The surface this binder covers is mostly helical: a patch of leucine, valine, alanine and proline side chains, with some polar and charged residues and a stretch of loop. It belongs to a Myxococcota protein, the NIF system FeS cluster assembly NifU C-terminal domain-containing protein.

Target sequence, possibly a single domain: MPASIDQLLKVCREVLAPLVKADGGELYIVAVEPDHLTLHLAGSYSGCPGVTLTTRGVIEPAVLAVAPSAKVVVTSGARVPEGASLIS

Starting minibinder, 78 residues: GPAAVFRSFGAYFKRLIRQAKSKGRPSPARIIRLARRHARFLIDVFGKDEEERREVKRMAEDFVDDIIEDLKKRGLNQ

Co-folded model of the target and the binder:
Amino acid sequence: MPASIDQLLKVCREVLAPLVKADGGELYIVAVEPDHLTLHLAGSYSGCPGVTLTTRGVIEPAVLAVAPSAKVVVTSGARVPEGASLIS
Amino acid sequence: GPAAVFRSFGAYFKRLIRQAKSKGRPSPARIIRLARRHARFLIDVFGKDEEERREVKRMAEDFVDDIIEDLKKRGLNQ
């Protein structure tokens, strides 16, 4: 069953953004569609494996908990994709 | 299911705890607040009926307790 855009946005705001911010990063939504979420990680990461551990350890499990069929793409870097929205 | 998500979050929080020890941030209080916030969210996501909600609440309590205990073991309980 496809997840609604509202469900995907909720997990981003309530779960993912607080954890990313605690790690010194910034979380951007690049695109959100039913069952498809593209995110971008920017900012200072002072921890170990960074983007891969965050993606596999936090982002994917949290999104799949609310949207088991969703596809998640995560990019990273100082240059934020055009049109991306920072989650604060 | 919920056990797998709590295990994944546990591994991530262990990383945060190591960072707090080595770099002084985030604070132990912030780590605990985040853990409780995420546990509550997962209870709502996975707690479809009362029986499942009770079980996920137990997992959530264990998750938060493990984080607090890990903080204590590393001298970050202040």
């Amino acid at each position: 069953m496809p997840a609604s855009i509202d469900q995907l946005l909720k997990v981003c705001r309530e779960v993912l953004a607080p954890l990313v911010k605690a790690d010194g990063g910034e979380l951007y939504i690049v695109a959100v569609e039913p069952d498809h979420l593209t995110l971008h990680l920017a900012g200072s990461y002072s921890g170990c494996p960074g983007v891969t551990l965050t993606t596999r350890g936090v982002i994917e499990p949290a999104v799949l908990a609310v949207a088991p069929s969703a596809k998640v793409v995560v990019t990273s870097g100082a240059r934020v994709p055009e049109g991306a929205s920072l989650i604060s | 299911g919920p056990a797998a998500v709590f295990r994944s979050f546990g591994a991530y929080f262990k990383r945060l705890i190591r960072q707090a020890k080595s770099k002084g941030r985030p604070s132990p209080a912030r780590i605990i607040r985040l853990a409780r916030r995420h546990a509550r969210f997962l209870i709502d996501v996975f707690g479809k009926d009362e029986e499942e909600r009770r079980e996920v609440k137990r997992m959530a309590e264990d998750f938060v307790d493990d984080i607090i205990e890990d903080l204590k073991k590393r001298g970050l309980n202040q």

The binder meets the target with helices 1 and 2. Each mutant is compared with the baseline, the best design so far. Every structure and binding outcome here is a computed prediction, with no affinity measurement behind it.

## Position 19

Q: What does Q19L, in binder helix 1, do?

A: It is predicted to be tolerated, and the baseline stays. The glutamine only grazes target A22, D23 and G47, and leucine only grazes D23, so little contact seems to be at stake.

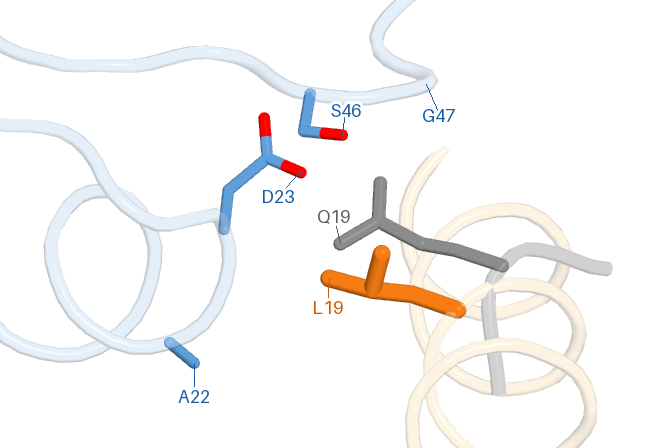
Q19L near target A22, D23 and G47, with the old side chain gray, the new one orange and target residues blue. Dashes in these pictures mark polar contacts in a single prediction; the text goes by what most predictions agree on, which may be fewer bonds.

## Position 45

Q: How does V45W fare in helix 2?

A: It is predicted to impair binding. Valine rests against target A65 and V66, whereas the mutant cannot be placed reliably. Tryptophan may be too bulky for this spot.

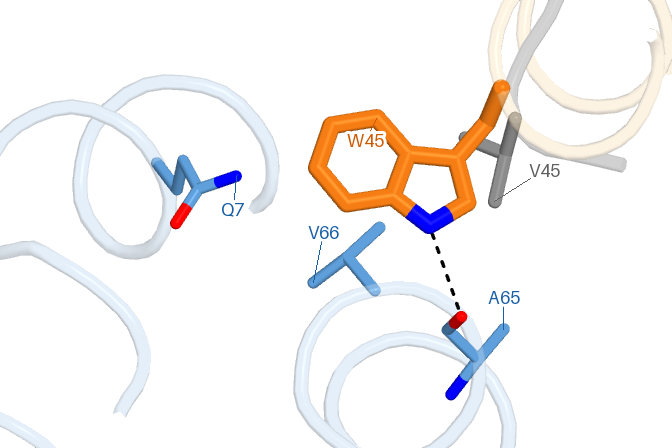
V45W beside target Q7, A65 and V66.

## Position 13

Q: What follows from F13A in helix 1?

A: A predicted loss. The ring lies against target L19, and a methyl group probably cannot reach as far, though the mutant gives no dependable complex in which to check.

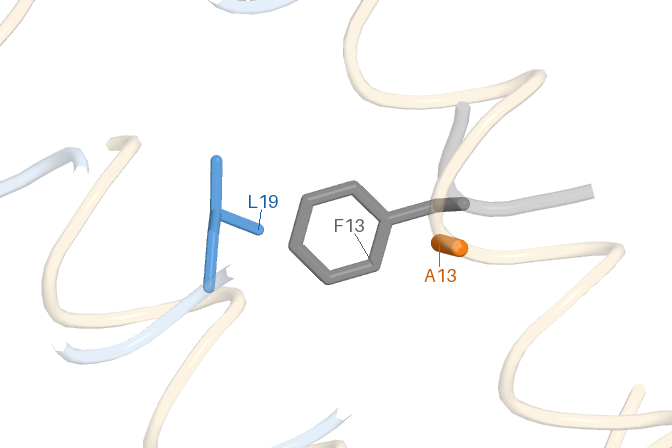
F13A beside target L19.

## Position 41

Q: F41L exchanges one hydrophobic side chain for another in helix 2. What happens?

A: It is predicted to diminish binding sharply. Phenylalanine nestles among target V11, V15 and V66; with leucine, the binding mode is uncertain. Spanning those valines may take a broad ring.

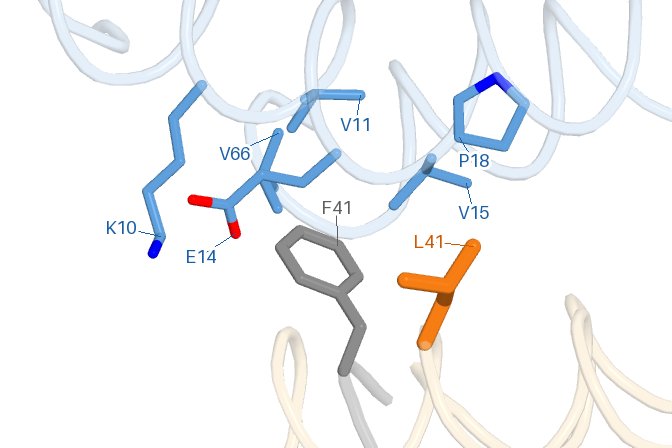
F41L with target V11, V15 and V66.

## Position 13 again

Q: What about the replacement F13Q?

A: It is predicted to be damaging. No trustworthy complex shows what becomes of the contact with target L19. Since alanine and the longer, polar glutamine both fall short, hydrophobic bulk seems to matter, for that contact or for the binder's own fold.

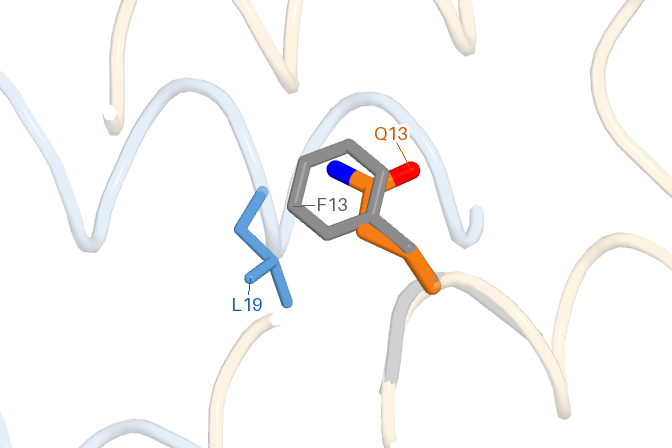
F13Q next to target L19.

## Positions 37 and 45

Q: How do R37Y and V45L, both in helix 2, fare together?

A: They bring a predicted loss. In the baseline, R37 skims target E14 and P18, while V45 meets target A65 and V66. The mutant's placement is unresolved, and neither replacement can be blamed alone.

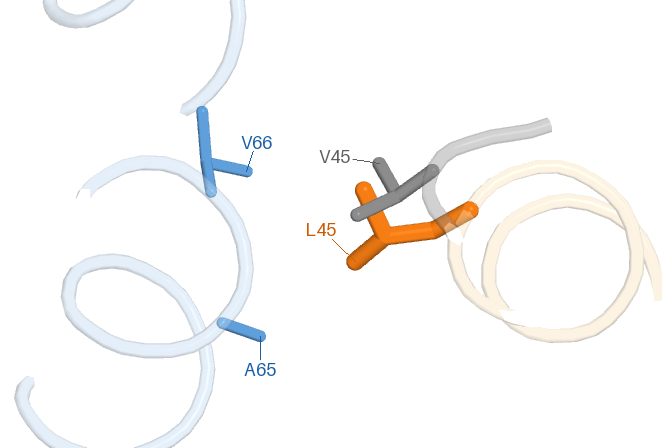
V45L beside target A65 and V66.

## Positions 19 and 37

Q: What comes of pairing Q19H in helix 1 with R37M in helix 2?

A: A large predicted gain, and this mutant becomes the baseline. Where glutamine made glancing contact, H19 hydrogen-bonds to target D23 and to the backbone of C48, and also leans on C48. M37 settles against target P18, which arginine only skimmed. Histidine offers polar partners a hydrogen-bonding ring, and flexible, nonpolar methionine plausibly suits proline, but the credit cannot be divided.

Elsewhere, binder Y12 gains contact with target L53 and a hydrogen bond to T54, and binder R30 reaches target A22. Binder F13 leaves target L19, and binder H38 loses its hydrogen bond to the target's V15 backbone.

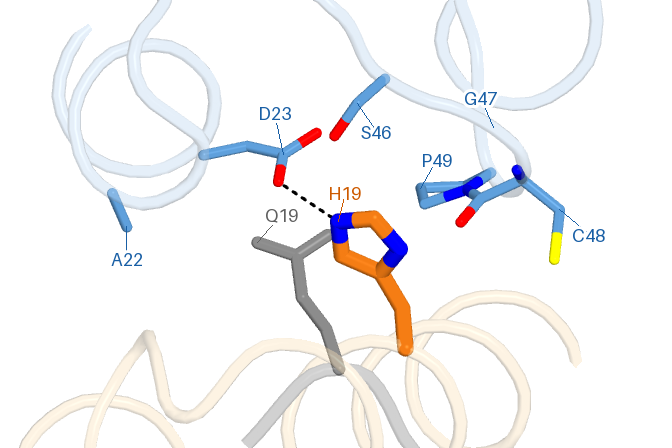
Q19H among target A22, D23, G47 and C48.

## Position 26

Q: What does P26L do in the loop between binder helices 1 and 2?

A: It is predicted to impair binding severely. Both proline and leucine touch target A22, so the contacts do not explain this. Proline's restricted backbone may help hold the loop in shape.

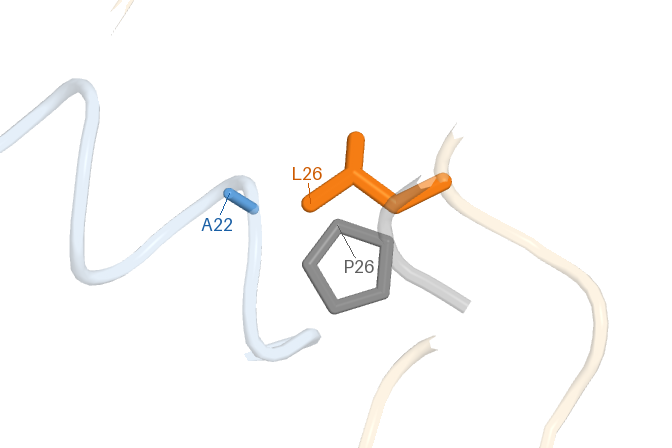
P26L beside target A22.

## Position 9

Q: How does F9K in helix 1 turn out?

A: The predicted loss is large. Phenylalanine covers target V58 and A62, and the lysine mutant has no reliable placement. Burying a charge against these nonpolar residues is likely to be costly.

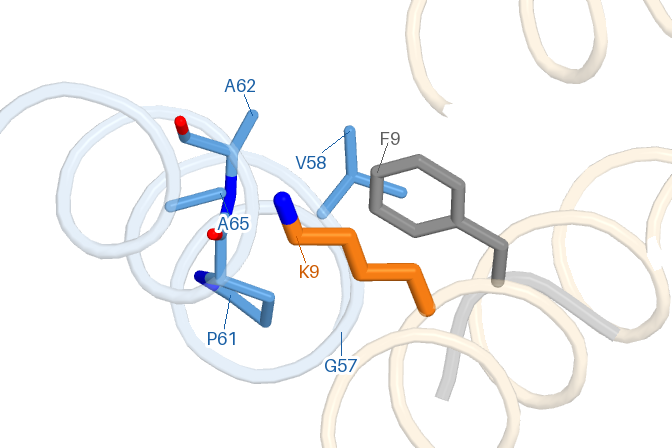
F9K, laid onto the earlier design's pose, near target V58, P61 and A62.

## Position 41 again

Q: What is the effect of F41V?

A: It is predicted to be highly damaging. In this baseline the ring contacts target V11, V15, A62 and V66, while the mutant's complex is uncertain. Like leucine, valine is hydrophobic but probably too small to fill the site.

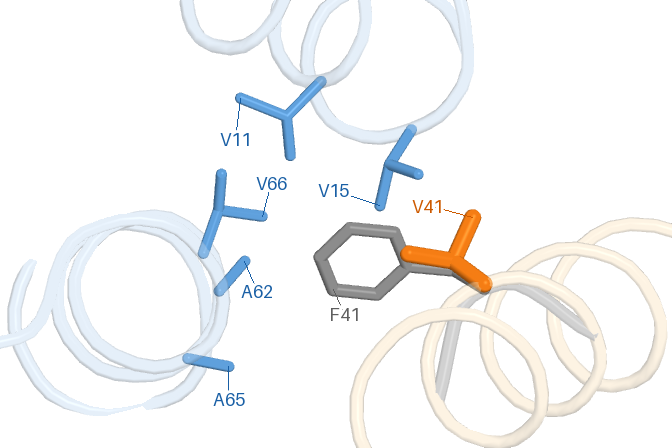
F41V, laid onto the earlier design's pose, with target V11, V15, A62 and V66.

## Positions 41 and 46

Q: And if F41L comes with F46V, also in helix 2?

A: The pair is predicted to diminish binding greatly. It removes the ring lying among target V11, V15, A62 and V66 and the one on target A65, and no convincing complex emerges. F41L alone gives a large predicted loss in the starting design, so the share of F46V is unknown.

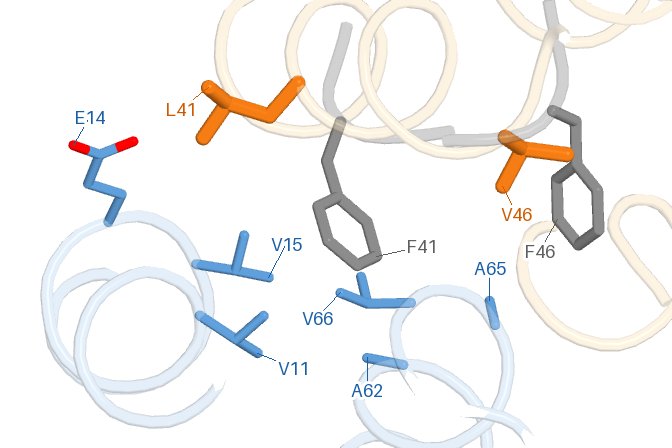
F41L and F46V with target V11, V15, A62, A65 and V66.

## Position 12

Q: Y12F removes a hydroxyl from helix 1. What is the result?

A: It is predicted to boost binding, and it joins the baseline. Tyrosine contacts target L19, P49, L53, T54 and V58, with a hydrogen bond to T54. Phenylalanine gives up that bond and sits against L19, D23, T54 and V58. Binder S8, F13 and R15 also gain packing with target G57, L19 and D23, respectively. In this largely nonpolar site, the hydroxyl's bond may not repay the cost of taking it out of water.

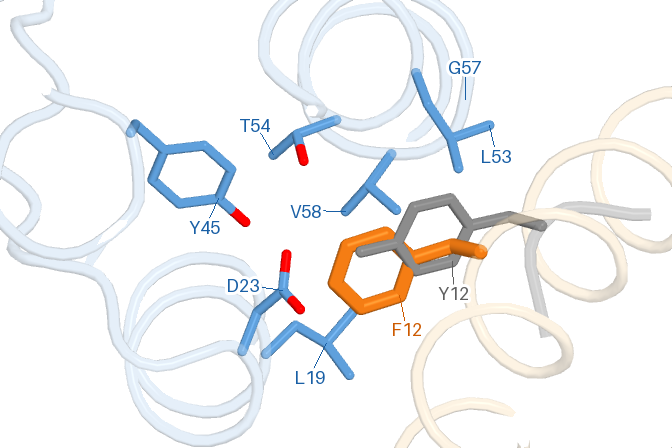
Y12F among target L19, D23, T54 and V58.

## Positions 61 and 70

Q: What do E61R and D70S do in helix 3?

A: Together they are predicted to impair binding. Neither position has lasting contact with the target, before or after. Yet binder H19 loses its hydrogen bond to target D23 and binder L34 parts from target P18, suggesting an indirect effect.

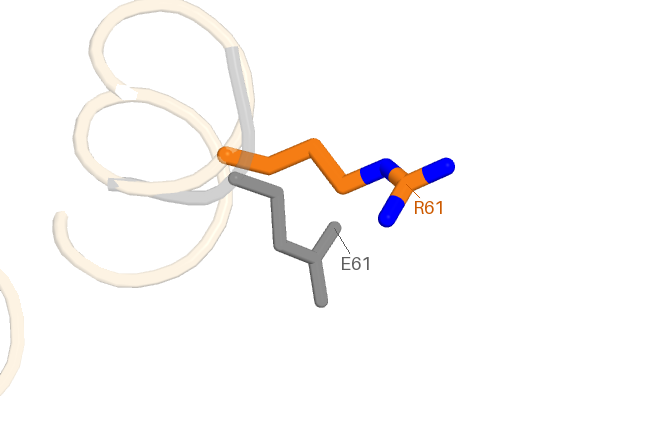
E61R, with no target residue close enough to draw.

## Positions 19 and 44

Q: How does the mutant with H19K in helix 1 and D44E in helix 2 compare?

A: Predicted binding is essentially unchanged, and the baseline stands. Histidine's hydrogen bond to target D23 gives way to lysine's salt bridge with D23 and a hydrogen bond to its backbone. Binder position 44 makes no persistent contact either way. One polar link appears to substitute for another.

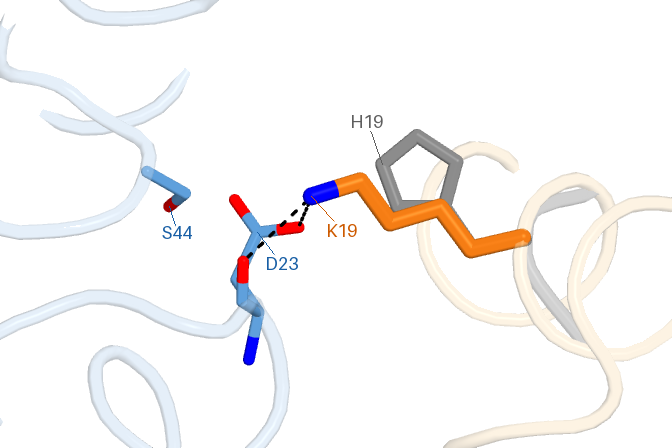
H19K near target D23 and S44.

## Positions 34 and 41

Q: What happens with L34V and F41Y in helix 2?

A: The outcome is a predicted loss. V34 keeps leucine's contacts with target P18 and L19. F41 here touches target V15, A62 and V66, whereas Y41 touches V11 and V15 and hydrogen-bonds to the A62 backbone. Binder F12 trades target D23 for L53 and G57, while binder S8 and F13 lose target G57 and L19. The interface seems to shift, and either replacement could be responsible.

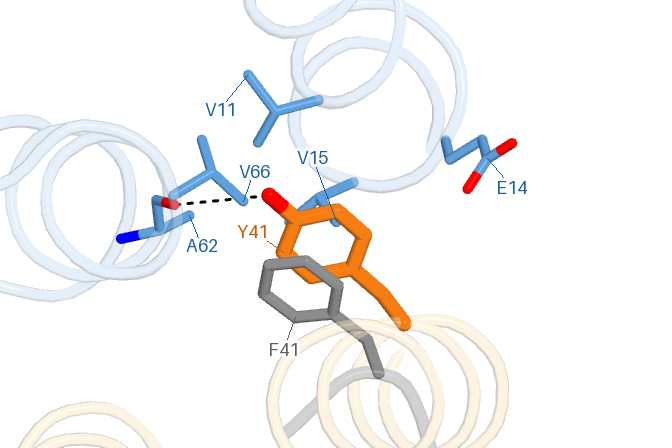
F41Y with target V11, V15, A62 and V66.

## Position 70

Q: What does D70S do alone?

A: It is predicted to diminish binding, even without E61R. Neither aspartate nor serine steadily engages the target, but binder H19 again loses its bond to target D23, while binder R25 gains one to that residue's backbone. The aspartate may help organize the binder itself.

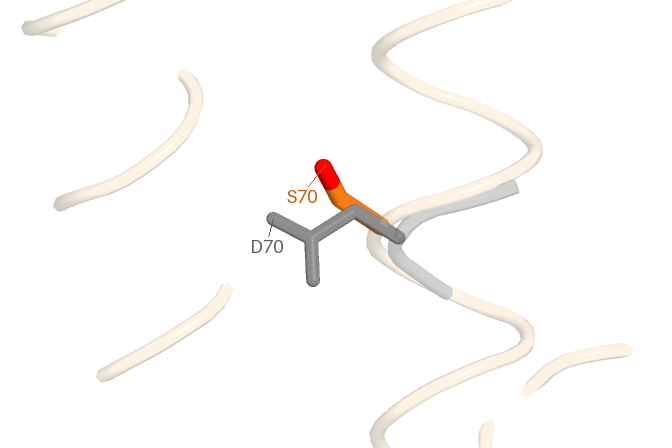
D70S, with no target residue near enough to show.

## Position 56

Q: How does V56T in helix 3 fare?

A: It is predicted to be neutral and is not kept. The two side chains are similar in shape, and neither holds a contact with the target.

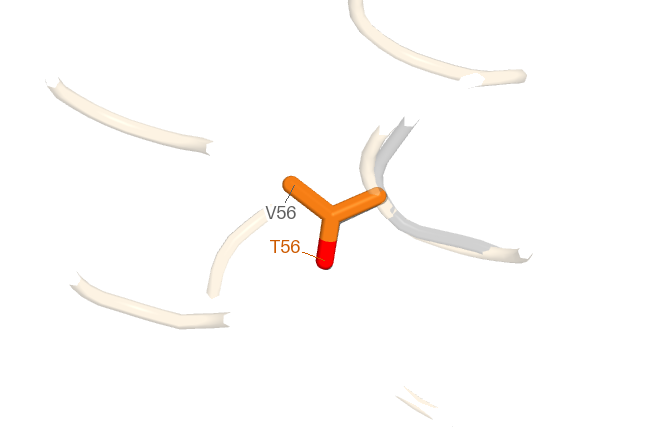
V56T, with no target residue within drawing range.

## Position 62

Q: D62R reverses a charge in helix 3. What follows?

A: The replacement is predicted to be tolerated, leaving the baseline as it is. Neither residue has a stable target partner. Binder F9 loses contact with target A62, at no evident cost.

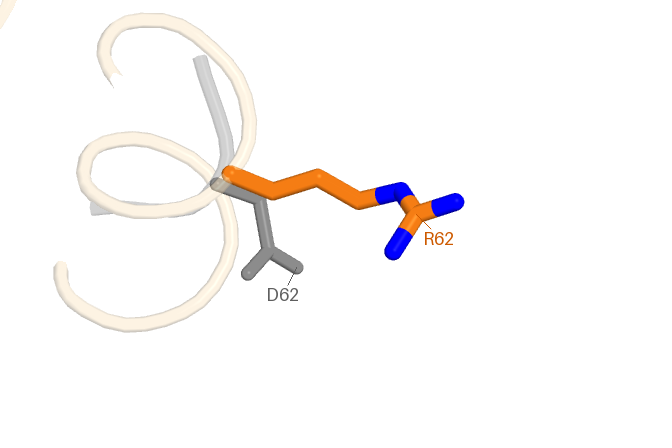
D62R, with no target residue close enough to appear.

## Positions 12 and 34

Q: What about F12H in helix 1 with L34F in helix 2?

A: This mutant shows a large predicted loss. Baseline F12 lies against target L19, D23, T54 and V58, and L34 against target P18 and L19; the mutant cannot be positioned with confidence. Histidine may be too polar, phenylalanine too large, or both.

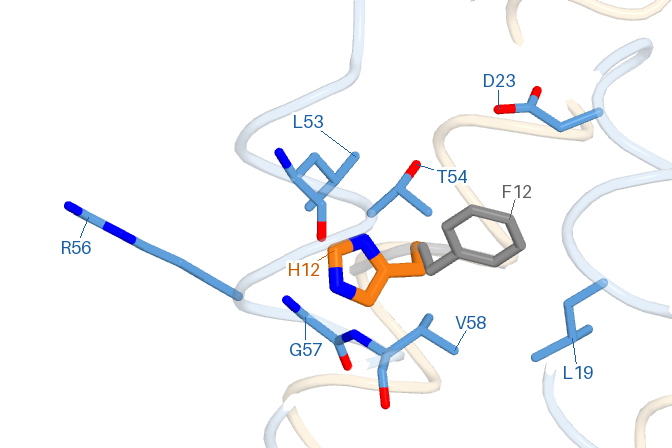
F12H, laid onto the earlier design's pose, near target L19, D23, T54 and V58.

## What the predictions favor

The best design carries Y12F, Q19H and R37M. It shows a large predicted gain over the start and has a confidently modelled interface.

Final sequence: GPAAVFRSFGAFFKRLIRHAKSKGRPSPARIIRLARMHARFLIDVFGKDEEERREVKRMAEDFVDDIIEDLKKRGLNQ

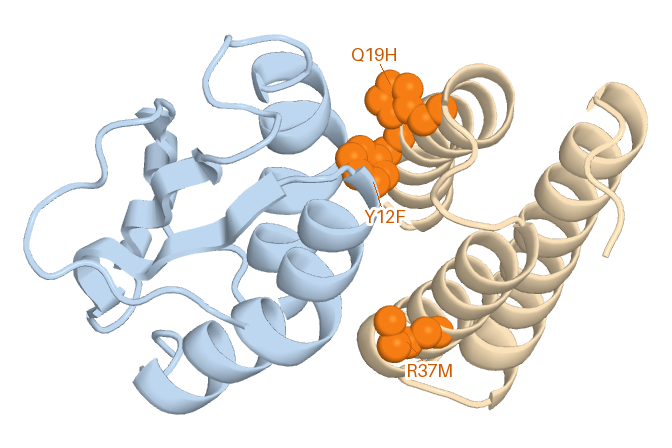
The final complex, with the target pale blue, the binder pale orange and the side chains changed by Y12F, Q19H and R37M as orange spheres.

The predictions favor an aromatic, nonpolar center: binder F9 on target V58 and A62, F12 between target L19, T54 and V58, F13 on target L19, and F41 among target V15, A62 and V66. Around it, binder L34 and M37 cover target P18, H38 hydrogen-bonds to the target's V15 backbone, and V45 and F46 meet target A65. At the polar edge, target D23 pairs with binder R15 and a hydrogen-bond donor at position 19, either histidine or apparently lysine.

They disfavor lysine at binder position 9, small or polar residues at 13, smaller aliphatic residues at 41 and tryptophan at 45, and they prefer phenylalanine to tyrosine at 12. They also favor keeping binder P26 and D70, whose value may lie in shaping the binder that presents this surface.